# Designing a minibinder against a Pseudomonas chemotaxis protein

The target was a chemotaxis protein from Pseudomonas, possibly a single domain of it.

Target sequence: MKDATSAPLSTKTEEGVKVTFSGAALLAISDTKKSNSDIEESGLPDDVQQVLKMIREIKKQIAEKQAELAAVMADKTLSPEQARVKVNNLQSALAALNASLVTAQGSLSKAMKGLSGDDAMKAASLAMA

Starting binder: MSSSDGSSKESAVILIFIFQQFKNLFRNIKRQKQVRKVLGSEERKRIRRQLRKQARAVAKFLSDFSDDNSRDARFFRFILRILLRKIS

Predicted complex (target, then binder):
């Protein structure tokens, strides 16, 4: 029994790994541009950077809960009771997260009192991103 | 040495935060109306209570960080009162 098949060298087209940006990866990149590098490169004091990162995390969680809520409202496979429980939990989380966002903005406002006007505007701009 | 530079920019930042807080509160009130279809009476009471807590956080921010003599502060308190009525 002879293993004579060896073949034509299948050409591995390594450039074919141009990663064609699979749709899932491209969507993930576009949806998750919450890199903190702009905050870290800002030159702002560390306490300001920490609060800015907290604000971004809270905003990210709010967006995620809003998307989950929209999905629950559109999901026709849920029983009324399942939908009620999920909606109640998501809406409660959203209200708590929004209250936390206000608190974090208060912390940022307090921390910004020691900043130059230009730094305060930079911090505000980063908080809005 | 223009004092408008530092103080004016701090006031603008506070106004931007207040705008954002009101936008978020209005959005949540609007969403509460959307989810009302799937909630029972007790769940609706719970969500109203949570929204009122969010609104009180905004009121506290206004009190802590806006100048009470400001026309903007009085305007925002008026708008907040309107939003509170829409929570019910």
């Amino acid at each position: 029994m002879k293993d004579a098949t060896s073949a034509p060298l299948s050409t591995k087209t390594e450039e074919g790994v141009k990663v064609t940006f699979s749709g899932a990866a491209l969507l993930a990149i576009s949806d998750t541009k919450k890199s903190n590098s702009d905050i870290e490169e800002s030159g702002l004091p560390d306490d300001v950077q920490q609060v800015l990162k907290m604000i971004r995390e809270i905003k990210k969680q709010i967006a995620e809960k809003q998307a989950e809520l929209a999905a629950v409202m559109a999901d026709k496979t849920l029983s009324p009771e399942q939908a009620r429980v999920k909606v109640n939990n998501l809406q409660s989380a959203l209200a708590a997260l929004n209250a936390s966002l206000v608190t974090a903005q208060g912390s940022l406002s307090k921390a910004m009192k020691g900043l130059s006007g230009d730094d305060a505007m930079k911090a505000a701009s980063l908080a809005m991103a | 040495m223009s004092s408008s530079d530092g103080s004016s920019k701090e006031s603008a930042v506070i106004l931007i935060f207040i705008f954002q807080q009101f936008k978020n509160l209005f959005r949540n009130i609007k969403r509460q109306k959307q989810v009302r279809k799937v909630l029972g009476s007790e769940e609706r009471k719970r969500i109203r209570r949570q929204l009122r807590k969010q609104a009180r956080a905004v009121a506290k921010f206004l009190s802590d960080f806006s100048d009470d003599n400001s026309r903007d502060a009085r305007f925002f308190r008026f708008i907040l009162r309107i939003l509170l009525r829409k929570i019910s």

All structures and outcomes here were computed by structure prediction, and none was measured in an assay.

## 1. E10->P and F17->Y

In the starting binder, the current lead at this stage, E10 of helix 1 grazed target K113, and F17 lay against target Q105, L108 and A127. The candidate came out behind in the prediction. The binder shifted, Y17 met target A127 and M128, and binder K9 lost its salt bridge to target D118. Proline may have distorted the helix, or the tyrosine hydroxyl may have fitted poorly.

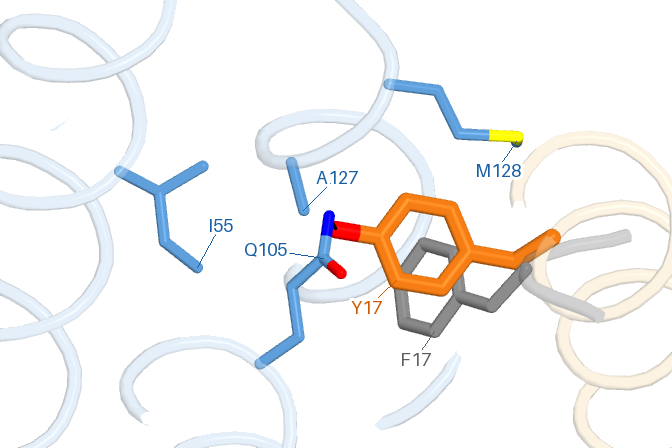
F17->Y near target Q105, A127 and M128, with the old binder overlaid on the new pose (old side chain gray, new orange, target residues blue). The close-ups each come from a single predicted structure, whose polar contacts are dashed; the text counts only contacts that most of the models share.

## 2. Q20->E and F65->Y

Binder Q20 hydrogen-bonded to target Q105, while F65 of helix 2 covered target G106, S109, K110 and K113. The predicted ranking hardly moved, and the lead stayed. E20 touched target M128 instead, and Y65 kept S109 and K113, suggesting that both positions had some latitude.

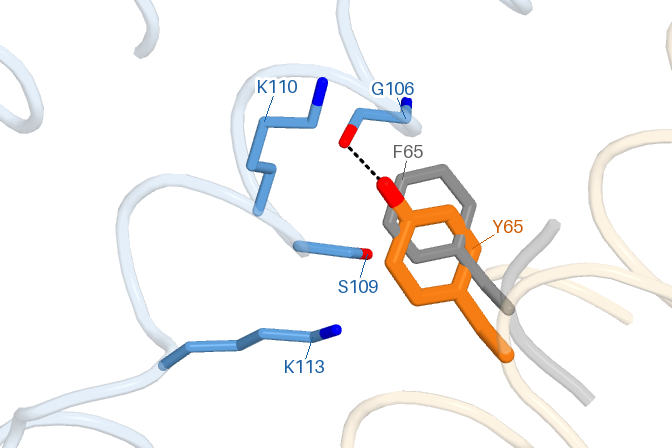
F65->Y beside target G106, S109, K110 and K113.

## 3. K9->E and I14->V

Binder K9 touched target G117 and M121 and formed a salt bridge with D118; binder I14 only brushed target S109. The prediction showed neither gain nor loss, so neither substitution was kept. E9 retained G117 and M121 without the salt bridge, and V14 still brushed S109. The charge pair was apparently dispensable.

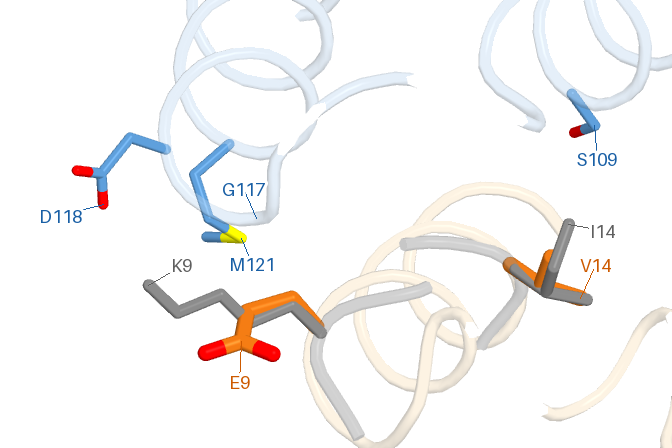
K9->E and I14->V with target S109, G117, D118 and M121.

## 4. D64->R

Binder D64, in helix 2, made no lasting contact with the target. Reversing its charge was predicted to destabilize the complex. R64 did not engage the target either, and although contacts shifted elsewhere, they offered no clear explanation.

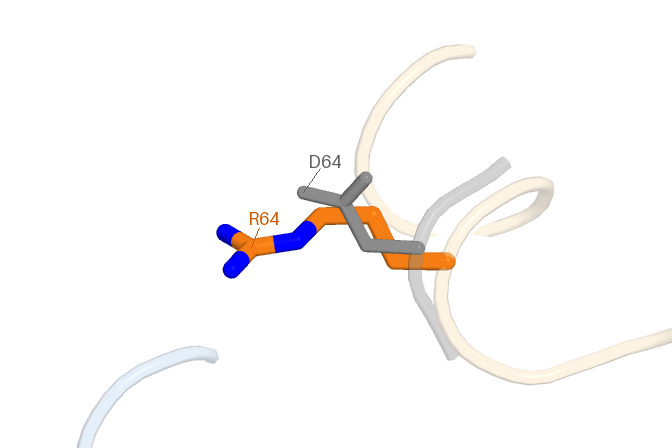
D64->R, with no target residue near enough to draw.

## 5. Q50->Y and V58->F

Along binder helix 2, Q50 rested against target A95 and V58 skimmed target V102. The result was a large predicted loss. Y50 still met A95, but F58 found no steady partner, and binder F17 and F65 lost target Q105 and G106, respectively. Either new ring may have disturbed the seating of the helices.

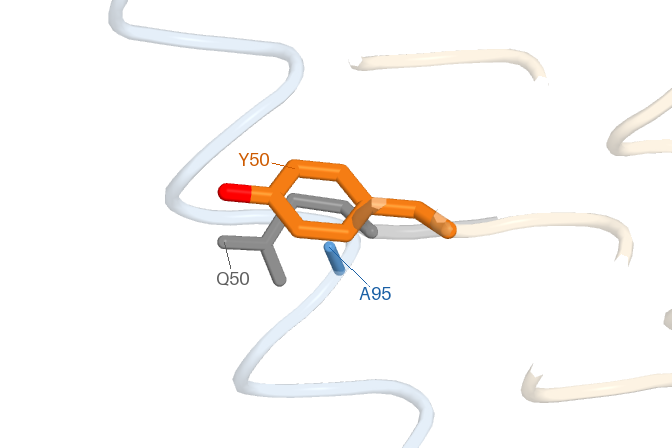
Q50->Y next to target A95.

## 6. Q21->W and L39->W

Binder Q21 touched target V102 and hydrogen-bonded to Q105. Binder L39, in the loop between helices 1 and 2, sat against target V87 and N88. This candidate ranked far lower, and the model could not place it reliably. Tryptophan was plausibly too bulky at one or both sites.

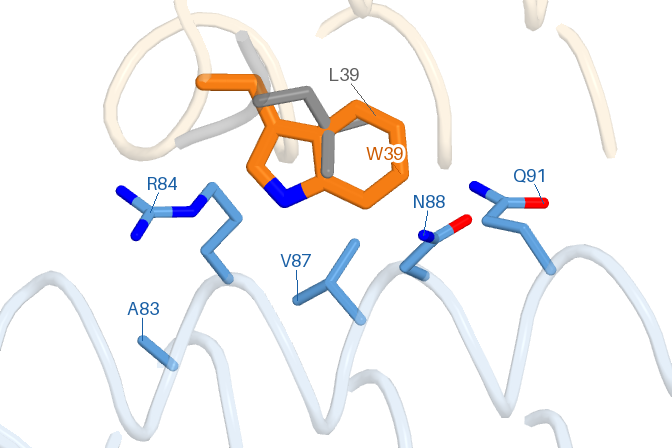
L39->W near target R84, V87, N88 and Q91.

## 7. Q54->K and F61->A

Binder Q54 contacted target N98, and F61 spanned target V102, Q105 and G106. The pair was predicted to diminish binding sharply, leaving no trustworthy arrangement of the chains. Removing the broad ring was a likely cause, although the lysine could have contributed.

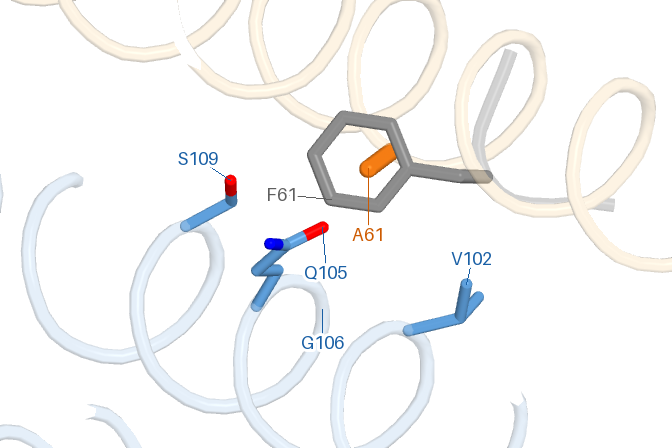
F61->A opposite target V102, Q105, G106 and S109.

## 8. N28->P and R46->E

Binder N28 lightly touched target Q91, L94 and N98, while R46 hydrogen-bonded to target S92. The candidate fell far behind in the prediction, and its placement was uncertain. Proline cannot donate a backbone hydrogen bond and may have disrupted helix 1, but the charge reversal at 46 could also have mattered.

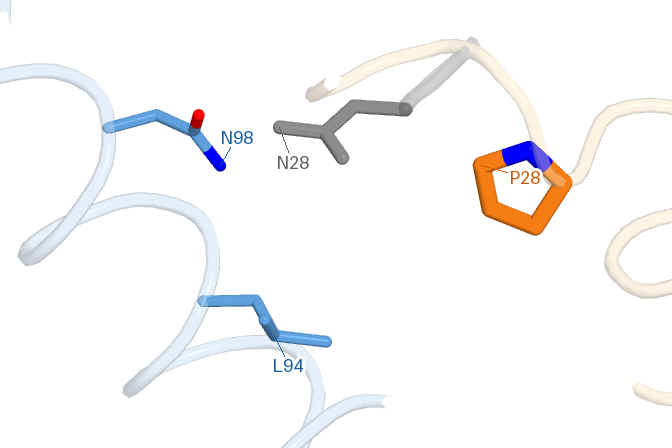
N28->P near target L94 and N98, with the variant overlaid on the earlier design's pose.

## 9. F17->I

Binder F17 lay against target Q105, L108 and A127. This substitution was predicted to boost binding, and the candidate became the current lead. I17 retained only Q105, and binder Q20 lost its hydrogen bond to that residue. However, binder V13 gained target M121, V38 gained target M73, and N24 formed a hydrogen bond to target N98. The smaller hydrophobic side chain probably let helix 1 settle better along its length.

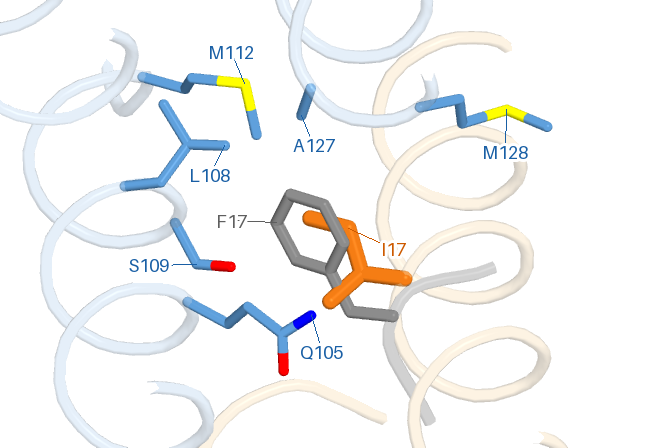
F17->I among target Q105, L108, M112, A127 and M128.

## 10. N28->S and I47->F

In the current lead, binder N28 grazed target Q66 and N98, and I47 leaned on target Q91. The candidate ranked higher and took the lead, carrying both substitutions forward with I17. S28 hydrogen-bonded to N98, and F47 stayed against Q91. Nearby, binder Q50 gained a hydrogen bond to Q91, and binder R31 reached target L94. Serine may have suited a tight polar site and the ring may have steadied Q91, but their contributions could not be separated.

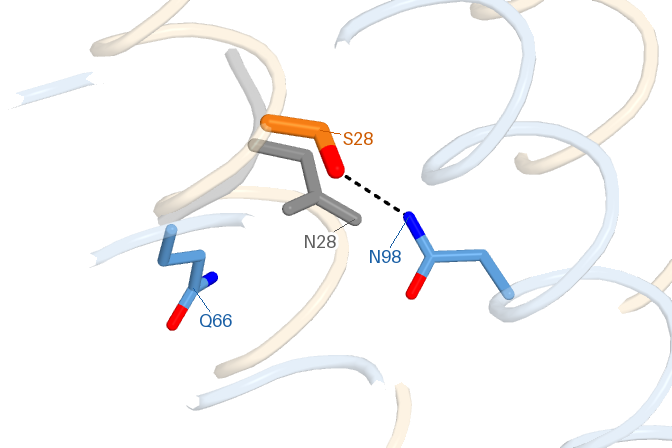
N28->S with target Q66 and N98.

## 11. S28->K

Binder S28 hydrogen-bonded to target N98. Lysine here was predicted to destabilize the complex severely. K28 merely skimmed target A95 and N98, while binder R31 lost its hydrogen bond to target Q91 and its contact with L94. The long, charged chain probably crowded a site suited to a short polar one.

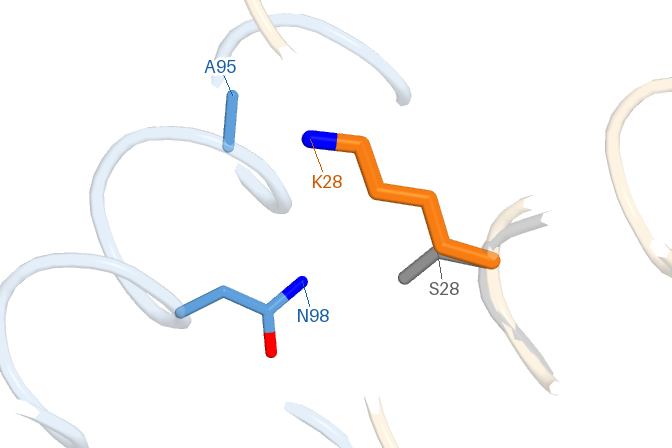
S28->K beside target A95 and N98.

## 12. I17->E and F47->I

Binder I17 touched target Q105, and F47 touched target Q91. Changing both brought a large predicted loss. E17 hydrogen-bonded to target S109 and I47 still met Q91, but binder Q50 lost its hydrogen bond to Q91. Placing a charge near the greasy target residues L108 and M112 was probably costly, and losing the ring may have added to the cost.

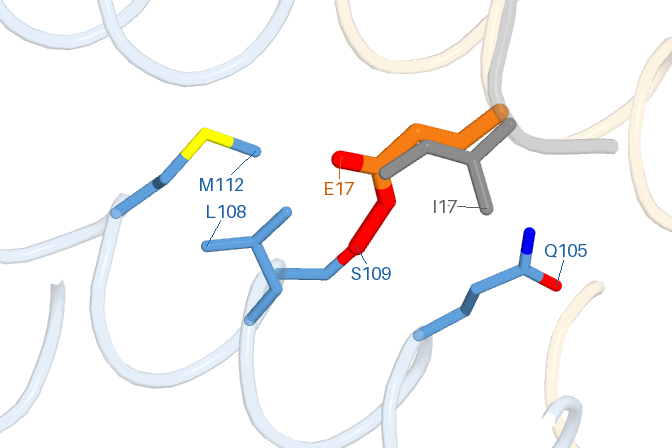
I17->E near target Q105, L108, S109 and M112.

## 13. G40->W and E43->T

G40, in the binder loop, brushed target R84. Binder E43 touched target R84 and N88, forming a salt bridge with the arginine. The candidate ranked much lower. W40 found no stable contact, T43 only grazed N88, and binder V38 also lost R84. The missing salt bridge, a loop deprived of its flexible glycine, or both could have been responsible.

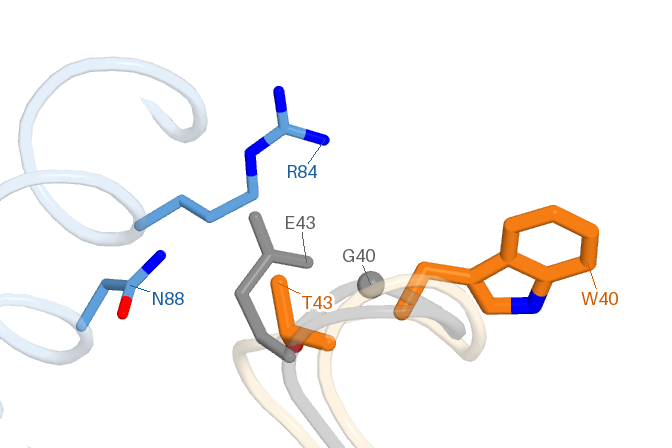
E43->T and G40->W with target R84 and N88.

## 14. Q50->M and A57->I

Binder Q50 hydrogen-bonded to target Q91 and touched A95, while A57 faced target V102. This pair came out behind in the prediction. M50 and I57 kept A95 and V102, respectively, but the hydrogen bond disappeared and binder F61 lost target Q105. The added hydrophobic bulk apparently did not make up for these losses.

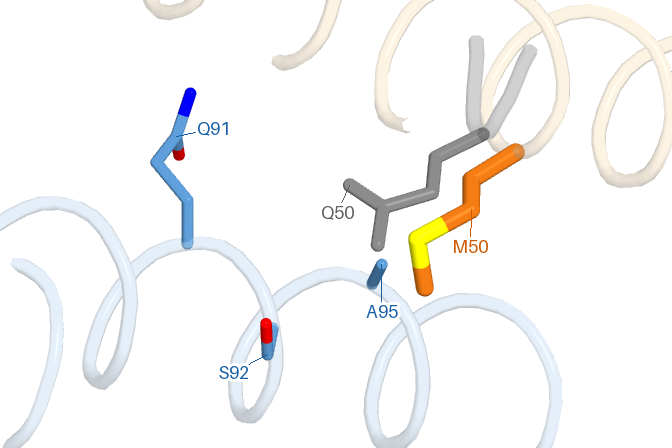
Q50->M near target Q91, S92 and A95.

## 15. I17->L and R31->Q

Binder I17 contacted target Q105; R31 lay along target L69 and L94 and hydrogen-bonded to Q91. The substitutions were predicted to diminish binding. L17 met target L108 instead, and Q31 kept only L69. Glutamine may have lacked arginine's reach, though leucine's different branching could also have hurt.

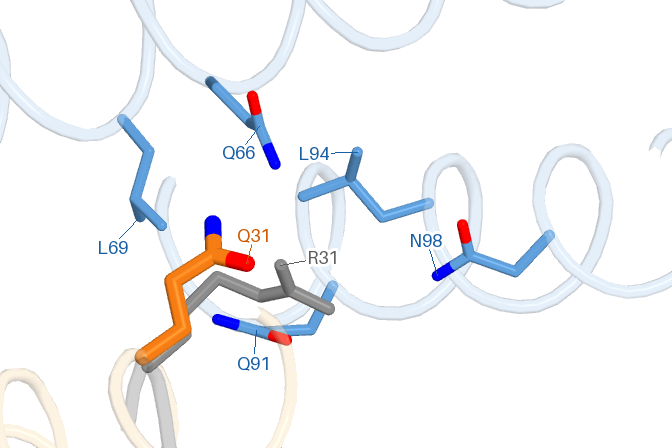
R31->Q among target L69, Q91, L94 and N98.

## 16. F61->L

In the current lead, binder F61 covered target Q105, G106 and S109. The candidate ranked lower. L61 touched target V102 instead. Glycine leaves an open patch on a helix, and a flat ring probably covered it better than leucine could, consistent with the predicted loss in candidate 7.

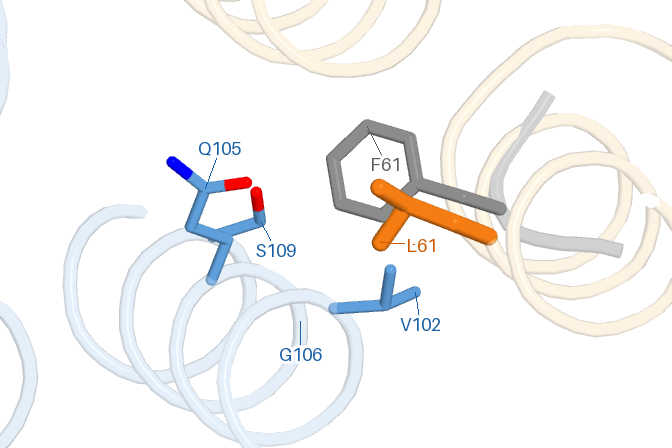
F61->L opposite target V102, Q105, G106 and S109.

## 17. Q21->D and Q50->A

Binder Q21 touched target V102 and hydrogen-bonded to Q105, while Q50 touched target A95 and hydrogen-bonded to Q91. Shortening both gave a predicted loss. D21 and A50 made only glancing contacts, and both hydrogen bonds vanished. Glutamine's length and amide group likely mattered at one or both positions.

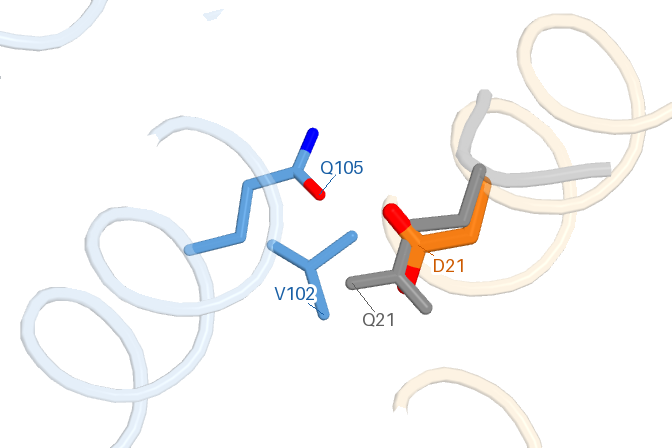
Q21->D beside target V102 and Q105.

## 18. F65->N

Binder F65 rested on target G106, S109 and K110. The candidate came out level in the prediction and was not adopted. N65 traded that packing for a hydrogen bond to S109. Together with candidate 2, this suggested that the position accepted either aromatic or polar contact.

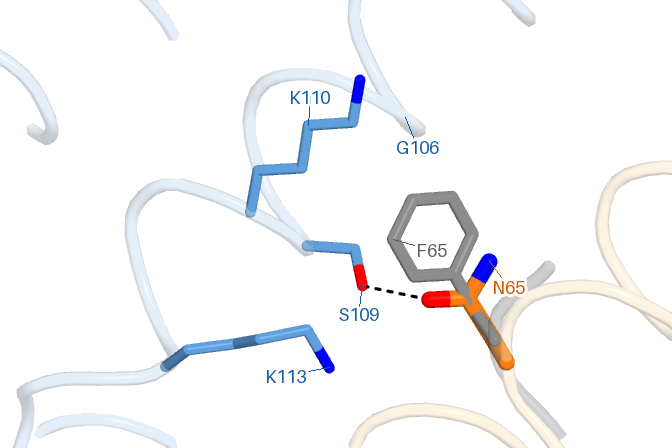
F65->N with target G106, S109, K110 and K113.

## 19. L39->E

Binder L39 sat against target V87 and N88. Glutamate here was predicted to destabilize the complex. E39 held no steady contact, and binder V38 and Q50 lost target A83 and the hydrogen bond to target Q91, respectively. A charged group was probably a poor substitute for leucine against the nonpolar V87.

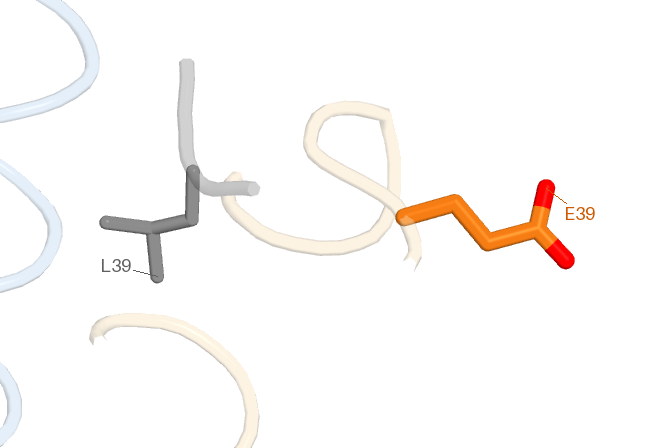
L39->E, with the old binder overlaid on the new pose and no target residue near enough to draw.

## The final design

The best design was candidate 10, carrying F17->I, N28->S and I47->F. It ranked far higher than the starting binder, and its interface was predicted with confidence.

Final binder: MSSSDGSSKESAVILIIIFQQFKNLFRSIKRQKQVRKVLGSEERKRFRRQLRKQARAVAKFLSDFSDDNSRDARFFRFILRILLRKIS

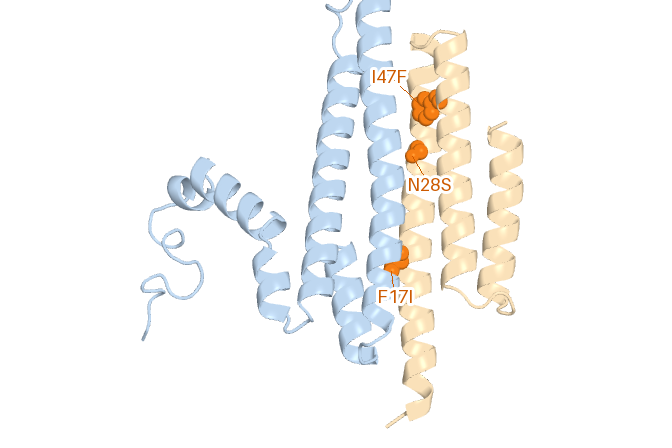
The final complex, with the target pale blue, the binder pale orange and the substituted side chains as orange spheres.

## What the predictions favored

The predictions favored two binder helices and their connecting loop lying along a helical target surface. Binder V13 and I16 supplied hydrophobic contact around target M112, M121 and M128, as V35, V38 and L39 did around target M73 and V87. Single substitutions supported isoleucine over phenylalanine at binder position 17, leucine over glutamate at 39, and an aromatic ring at 61 across target G106.

In the polar middle, the predictions favored a short hydrogen-bonding residue at binder position 28, facing target N98. Evidence from paired substitutions, and therefore less certain, supported binder Q21 for target Q105, binder R31, F47 and Q50 around target Q91, and binder E43 for target R84. Binder positions 9, 14, 20 and 65 appeared more tolerant.

The changes to avoid, according to the predictions, were lysine at binder position 28, arginine at 64 and acidic residues at hydrophobic contacts. Candidates with helical prolines, added tryptophans or new rings at 50 and 58 also ranked lower, although none of those substitutions was tested alone.